# A nanobody against a bacterial NifU C-terminal domain

The surface covered by this nanobody spans the helices and strands of a bacterial NIF system FeS cluster assembly NifU C-terminal domain-containing protein, and it mixes exposed hydrophobic side chains with charges of both signs.

Target sequence: MEPYDLLEACKKAISEYVEPSLQMDGGRIEVAGLDGKILQVRLLGTCGSCPSAVRAVLFGIEEELRKHLPEIDFVEAIP

Starting nanobody: DVQLQASGGGSVQAGGSLRLSCVASQNLDDDYGMGWYRQVPGSQRERVALIRNGRTNYAGSVEGRFTISRDNAKNSIYLQMNNLKPEDSAVYYCRAQLLVPYWGQGTQVTVSS

Backbone model:
């Protein structure tokens, strides 16, 4: 098996399964890094400006990401 | 806004146990990620254990020895620390985070050989 890079797998999954829905609502997401099994992201655009929207978006992202990458434990927003 | 108060630290011999507690100043729902970090002087804080919506994450160095739990009725999380080792000695901080992290004051854990 070629070297597995969990961060790159997360970036691909975000791009393929998460970003299209966010962009339809005017949101953007930036992968900031990976801390073990915790993916760190920045939420930008309309999804980054309202705390209650950020909450719903963040947990939707986490749920979708875990469908494709079950080894990820959490997704955390950073500024 | 959210205040966290950690307690339960102390000195124990290697192989011993301690239970840390952290009480939040207000009711935090399960969407808040809560957990424990620890810090030795001269190093950065290191993640020890996290809990959110019933799902847990542990640092590899503590897995199997430490257990995080949450009691929403008491606005509290706990860290049960078993089979303690000298390298577990640190100041332990609790954290609560939905978007912005809130930190407690810290409680000292000292494990002697």
């Amino acid at each position: 098996m070629e070297p597995y890079d969990l961060l790159e797998a997360c970036k691909k999954a975000i791009s393929e399964y998460v970003e299209p829905s966010l962009q339809m609502d005017g949101g953007r997401i930036e992968v900031a890094g990976l801390d073990g099994k915790i993916l760190q992201v920045r939420l930008l655009g309309t999804c980054g400006s309202c705390p209650s929207a950020v909450r719903a978006v963040l947990f939707g992202i986490e749920e979708e990401l875990r469908k494709h990458l079950p080894e990820i434990d959490f997704v955390e927003a950073i500024p | 806004d959210v205040q966290l108060q950690a307690s339960g630290g102390g000195s124990v011999q290697a192989g011993g146990s301690l239970r840390l507690s952290c009480v939040a100043s207000q009711n935090l729902d399960d969407d808040y990620g809560m957990g424990w970090y620890r810090q030795v002087p001269g190093s950065q804080r290191e993640r020890v254990a996290l809990i959110r919506n019933g799902r847990t994450n542990y640092a590899g160095s503590v897995e199997g020895r430490f257990t995080i739990s949450r009691d929403n009725a008491k606005n509290s999380i706990y860290l049960q620390m078993n089979n303690l080792k000298p390298e577990d000695s640190a100041v332990y901080y609790c954290r609560a985070q939905l978007l912005v992290p809130y930190w407690g004051q810290g409680t000292q854990v000292t494990v002697s050989s």

Residues are numbered sequentially along each chain, without an antibody numbering scheme. The target's helices present V54, R55, F59, E62 and R66, its strands present D35, I38, F74, E76 and A77, and a loop adds D73. The binder's CDR1 and CDR3 meet target R55 and F59, while CDR2 lies over I38 and F74. Both chains have an R55, so its owner is always given.

Every structure and binding effect described here is predicted by computation, not measured. Each mutant is made from the running best and compared with it, and mutations always refer to the binder.

## 1. L50→W + N57→Y

With L50→W + N57→Y, the nanobody is expected to be a much stronger binder. In CDR2, W50 packs against target I38 and F74 as leucine did, but offers a broader face. Y57 gives up the asparagine's hydrogen bond to target D73, keeps I38 and F74, and reaches G36 and K37. Target E76 changes salt-bridge partner from binder R95 to R47, while binder R52 loses a hydrogen bond to the target's V75 backbone and nears R66.

Fuller coverage of the hydrophobic patch probably outweighs the lost polar contacts, although neither ring can be credited alone. This mutant becomes the running best.

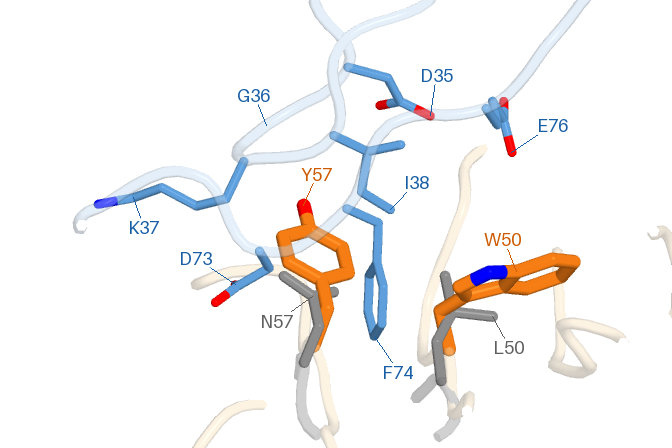
L50→W and N57→Y near target G36, K37, I38 and F74, with old side chains gray, new ones orange and target residues blue. Only one of the repeated predictions is pictured each time, with dashes for its possible hydrogen bonds; the discussion ignores those that don't recur across predictions.

## 2. W50→L + Y57→S

W50→L + Y57→S is predicted to be strongly damaging. L50 still meets target I38 and F74. S57 hydrogen-bonds to D73 and touches F74, but lacks the tyrosine's reach to G36, K37 and I38. Binder R55 also loses its salt bridge to D73. A small polar residue seems a poor exchange for aromatic coverage, and the running best stands.

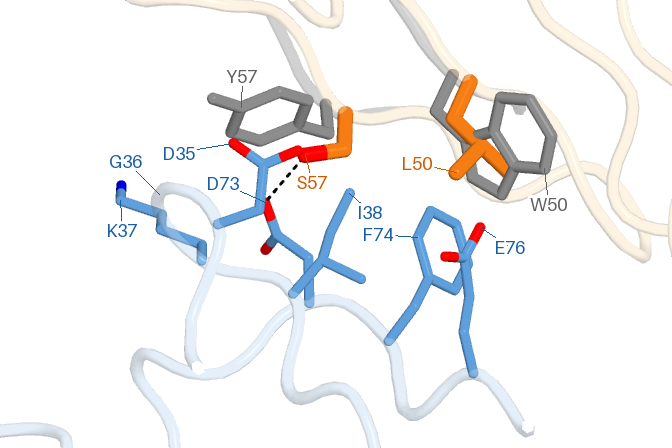
W50→L and Y57→S beside target I38, D73 and F74.

## 3. D31→T + L98→I

The modelled interface deteriorates sharply with D31→T + L98→I. In CDR1, T31 stays against target F59 but offers target R55 a neutral hydrogen bond in place of a salt bridge. In CDR3, I98 keeps target R55 and loses F59. Either the missing charge or the reduced packing could be responsible, and neither mutation is kept.

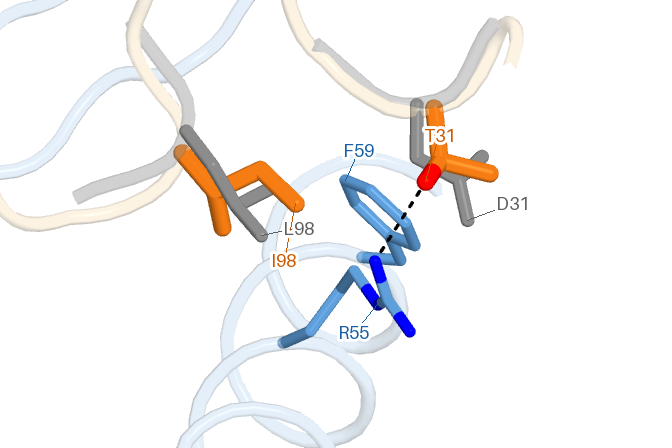
D31→T and L98→I with target R55 and F59.

## 4. W50→K + R52→W

W50→K + R52→W is expected to hurt badly. K50 gains a salt bridge to target E76 but lets go of I38. W52 retains only F74, losing the arginine's packing on F59 and its bridge to E62. Binder R55 picks up E62, while binder D29 loses target R55. Arginine may suit position 52 because its long stem can lie against aromatic rings while its tip reaches an acid.

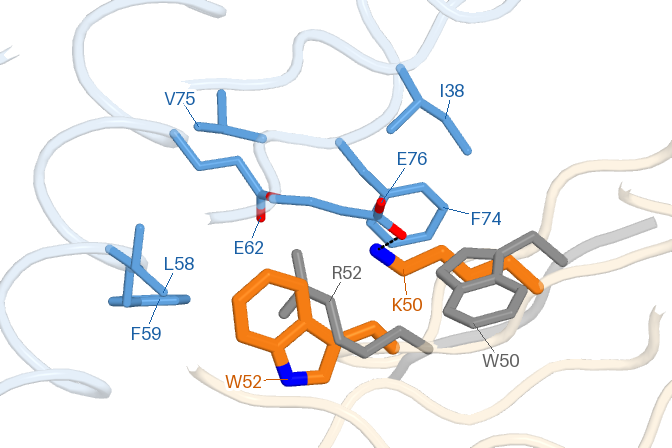
W50→K and R52→W among target I38, F59, E62, F74 and E76.

## 5. D31→F + T56→N + Q97→N + L98→Q

The mutant D31→F + T56→N + Q97→N + L98→Q is expected to be a far weaker binder. It has no reliable docking position, so only the old contacts offer clues. The mutations remove the acid facing target R55, make the side chain over F59 at 98 polar, and shorten the glutamine that bonded to the target's A77 backbone. Binder T56 only grazed the target.

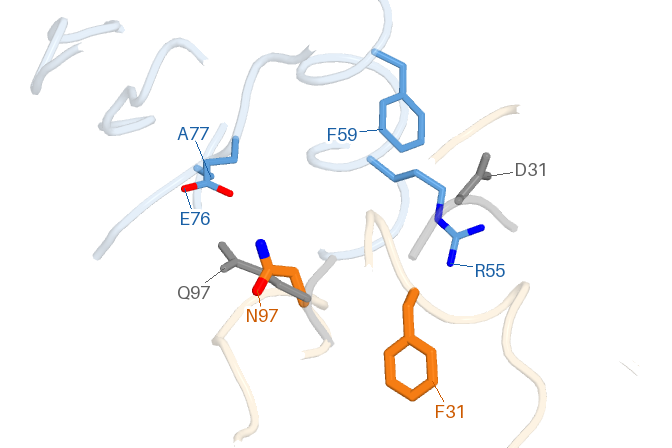
D31→F and Q97→N, laid onto the earlier design's pose, near target R55, F59, E76 and A77.

## 6. W50→L + N53→R + Y57→N + Q97→H

W50→L + N53→R + Y57→N + Q97→H is predicted to be tolerated, with about the same standing as the running best, which stays in place. L50 and N57 recover their original contacts, including the hydrogen bond to target D73. R53 packs on target F59, where asparagine had no lasting contact. H97 keeps the bond to the A77 backbone and adds packing on E76.

This is simply the starting nanobody with R53 and H97. Together, those two appear to make up for the absence of both CDR2 rings.

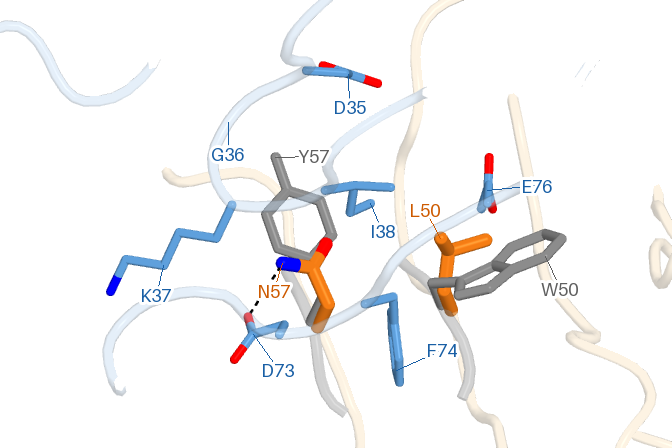
W50→L and Y57→N near target I38, D73 and F74.

## 7. D31→L + R52→V

D31→L + R52→V is far inferior by the score, and no dependable complex emerges. The old residues both packed on target F59 and formed salt bridges, D31 to target R55 and R52 to E62. Aliphatic replacements could in principle pack on a ring, but they cannot pair with either charge.

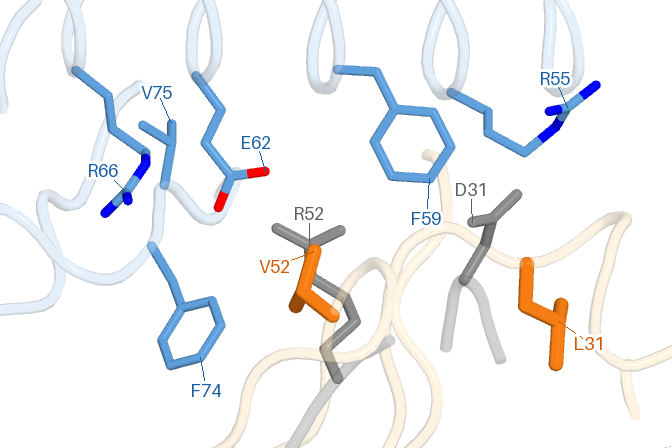
D31→L and R52→V with target R55, F59, E62 and F74.

## 8. D31→Y + R55→W

D31→Y + R55→W is expected to hurt severely. Binder R55 had packed on target R66, D73 and F74 and formed a salt bridge with D73. Tryptophan removes a possible repulsion from R66, but also that bridge, while tyrosine removes the charge facing target R55. The mutant's placement is too uncertain to say which loss matters more.

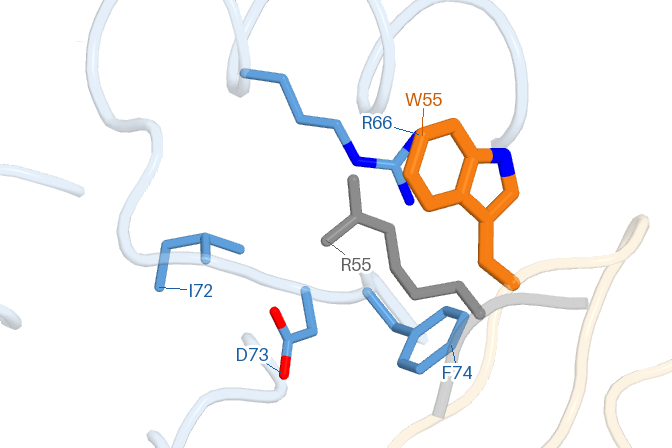
Binder R55→W beside target R66, D73 and F74.

## 9. D29→Y + D31→I + W50→F + L98→R

For D29→Y + D31→I + W50→F + L98→R, the modelled interface deteriorates greatly, leaving no trustworthy pose. Both CDR1 acids that paired with target R55 are gone, and position 98, which packed against that arginine, now carries a like charge. These changes are plausible causes, so little can be learned about the milder W50→F.

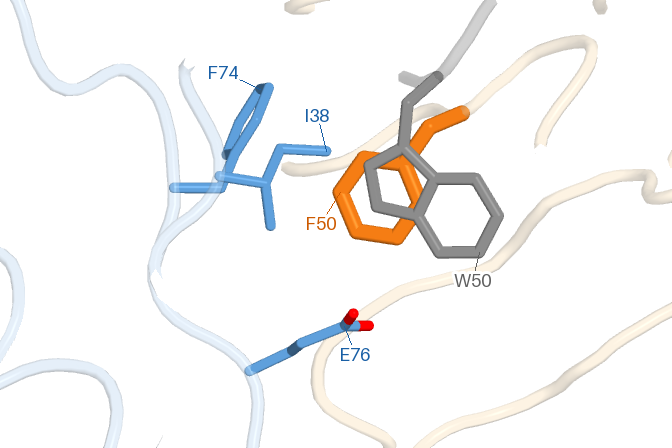
W50→F with target I38, F74 and E76.

## 10. D31→E + Y32→L + R55→L + L98→W

D31→E + Y32→L + R55→L + L98→W is expected to give a weaker binder. The nanobody docks differently. E31 keeps its charge but loses the bridge to target R55 and only brushes F59. W98 leaves those same two residues for glancing contact with L58 and E76. Binder L55 holds none of the arginine's contacts, and position 32 has no steady partner before or after. Keeping an acid at 31 is not enough to preserve the arrangement in this combination.

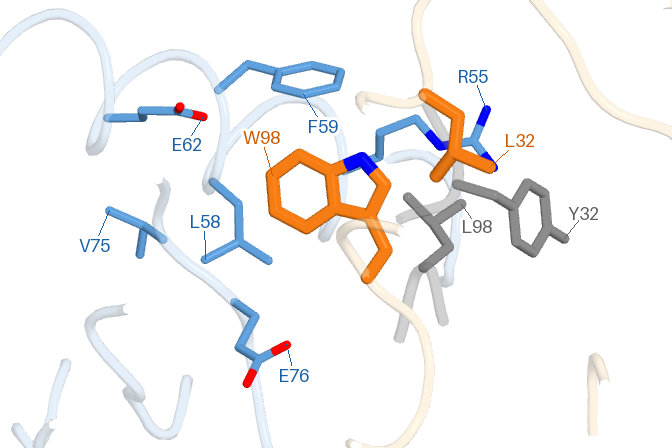
Y32→L and L98→W near target R55, L58, F59 and E76.

## 11. D29→W + R52→A

The pair D29→W + R52→A is predicted to be highly damaging, and the model finds no settled binding mode. Tryptophan cannot replace the salt bridge from D29 to target R55. Alanine has neither the charge for target E62 nor the length with which R52 covered F59 and F74, so two anchors are probably lost at once.

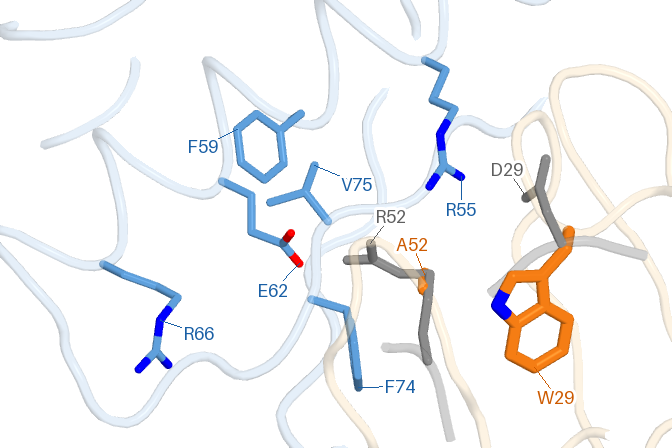
D29→W and R52→A with target R55, F59, E62 and F74.

## 12. Q97→E + P101→E

Q97→E + P101→E is expected to hurt greatly, and the complex cannot be placed with confidence. Q97 had hydrogen-bonded to the target's A77 backbone, whereas P101 had no regular partner. Glutamate lacks the amide's hydrogen-bond donor and could bring negative charge close to target E76. That is a possible explanation, though the two mutations are not separated.

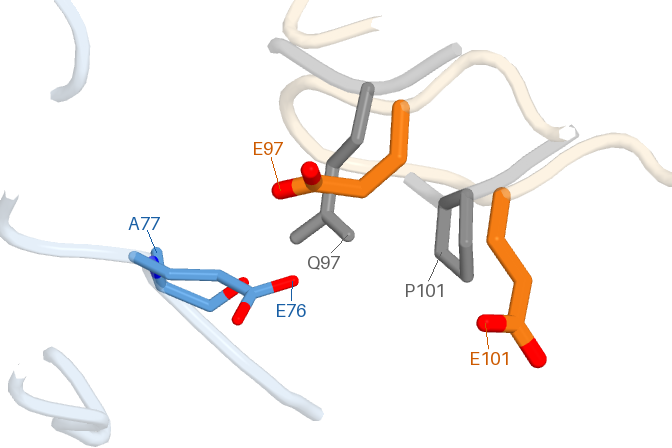
Q97→E and P101→E with target E76 and A77.

## 13. D29→S + W50→Y + R95→K + L99→D

The combination D29→S + W50→Y + R95→K + L99→D proves much inferior by the score. Y50 preserves packing on target I38 and F74, and K95 forms a salt bridge with E76, which R95 only skimmed. However, S29 loses the bridge to target R55, D99 sets a carboxylate against hydrophobic V54, and binder R55 stops packing on R66 and D73. The cost of shielding an acid from water may add to that of the lost CDR1 ion pair.

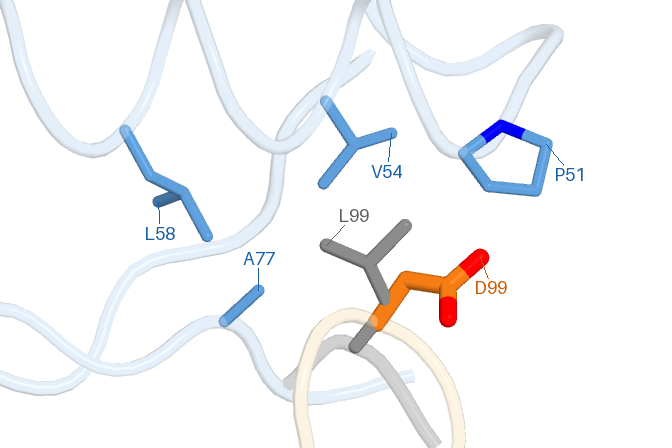
L99→D near target P51, V54, L58 and A77.

## 14. Y32→W + R55→L + R95→Y + L99→Y

With Y32→W + R55→L + R95→Y + L99→Y, a much weaker binder is expected. No convincing pose is found. The mutations strip away binder arginines near target D73 and E76, put a larger ring where leucine met V54, and enlarge a residue with no steady contact. Lost charge pairing and crowding are both possible causes.

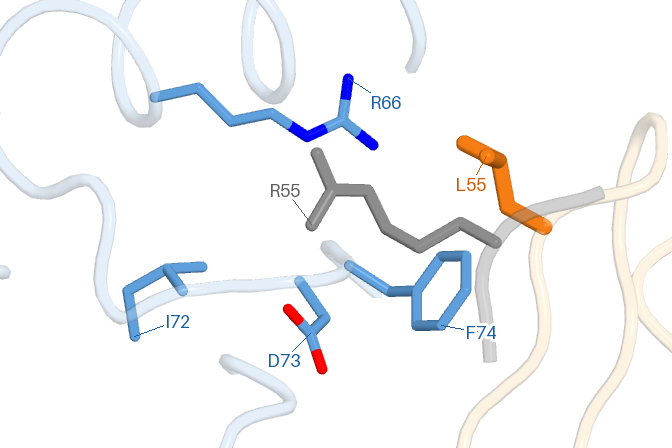
Binder R55→L near target R66, D73 and F74.

## 15. W50→L + N53→R + Y57→D + Q97→E

The modelled interface deteriorates markedly under W50→L + N53→R + Y57→D + Q97→E. L50 holds only target F74, R53 hardly reaches F59, and D57 packs on I38 and F74 but sits beside the like charge of D73. E97 trades the A77 backbone for a salt bridge to target R55, which loses its bridges to binder D29 and D31.

This mutant differs from mutant 6 only in the acids at 57 and 97, so that pair accounts for the gap between them. Repulsion at D73 and competition for target R55 are likely reasons.

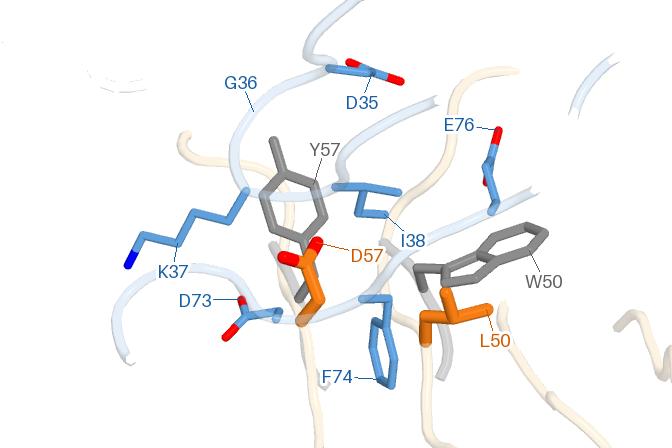
W50→L and Y57→D beside target I38, D73 and F74.

## 16. W50→L + Y57→S + Q97→L + V100→T

W50→L + Y57→S + Q97→L + V100→T is predicted to be very damaging and yields no credible docked structure. It repeats the CDR2 mutations of mutant 2, shrinking the cover over target I38 and F74. Leucine at 97 cannot make the side-chain hydrogen bond to A77, and V100 had no persistent contact. The CDR3 additions bring no rescue.

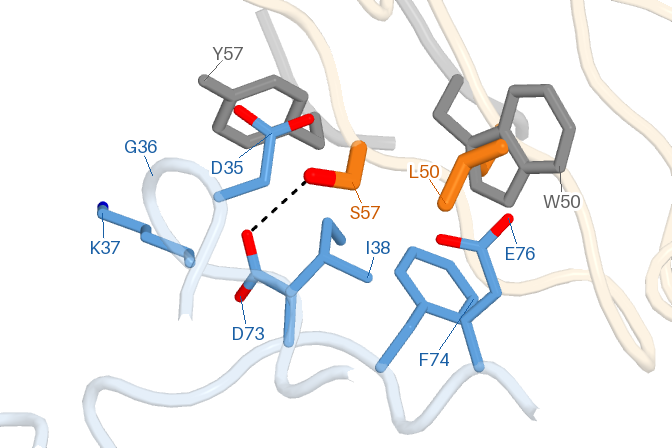
W50→L and Y57→S with target G36, K37, I38 and F74.

## 17. N53→R + Q97→A + L98→I + P101→E

N53→R + Q97→A + L98→I + P101→E is predicted to be advantageous. I98 packs on target R55 and F59 as leucine did, while R53, A97 and E101 make no steady contact, and the bond to the A77 backbone disappears. Elsewhere, binder R95 gains a salt bridge to target E76, binder R55 switches its bridge from D73 to E62, and R52 is no longer close to R66.

Better charge pairing may contribute, but the mutated residues' own contacts do not explain the gain. The presence of I98 and E101 here points suspicion toward D31→T in mutant 3 and Q97→E in mutant 12, although the surrounding mutations differ. This mutant becomes the running best.

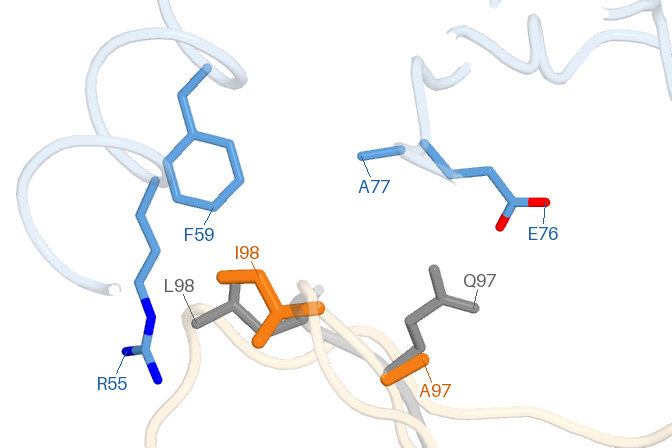
Q97→A and L98→I with target R55, F59, E76 and A77.

## What the target wants from a binder

The best design overall is mutant 17, which carries L50→W + N53→R + N57→Y + Q97→A + L98→I + P101→E. Its interface is modelled with confidence, and it is expected to be a much stronger binder than the starting nanobody.

Final nanobody: DVQLQASGGGSVQAGGSLRLSCVASQNLDDDYGMGWYRQVPGSQRERVAWIRRGRTYYAGSVEGRFTISRDNAKNSIYLQMNNLKPEDSAVYYCRAAILVEYWGQGTQVTVSS

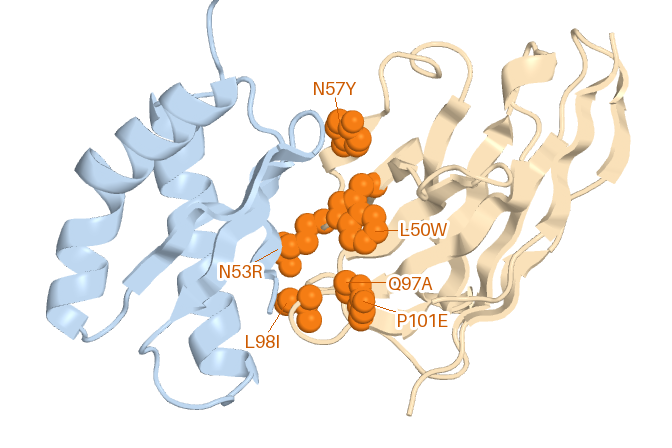
The whole final complex, with the target pale blue, the binder pale orange and side chains that differ from the start as orange spheres.

The predictions favor broad coverage of target I38 and F74 by binder W50 and Y57, although mutant 6 shows an alternative with R53 and H97. They also favor aliphatic side chains in CDR3, with leucine or isoleucine at 98 against target R55 and F59, and leucine at 99 against V54.

Around this packing, they favor keeping the charged residues. Binder D29 pairs with target R55, and D31 lies against F59, without its earlier salt bridge in the final model. Binder R52 and R55 pair with target E62 while packing on F74, R47 pairs with D35 and E76, and R95 also meets E76.

The changes to avoid are replacing D29, D31, R52 or binder R55, putting serine at 57, and placing acids at 57, 97 or 99. Every mutant with such a change is predicted to bind more weakly, but each carries several mutations, so these remain inferences from combinations.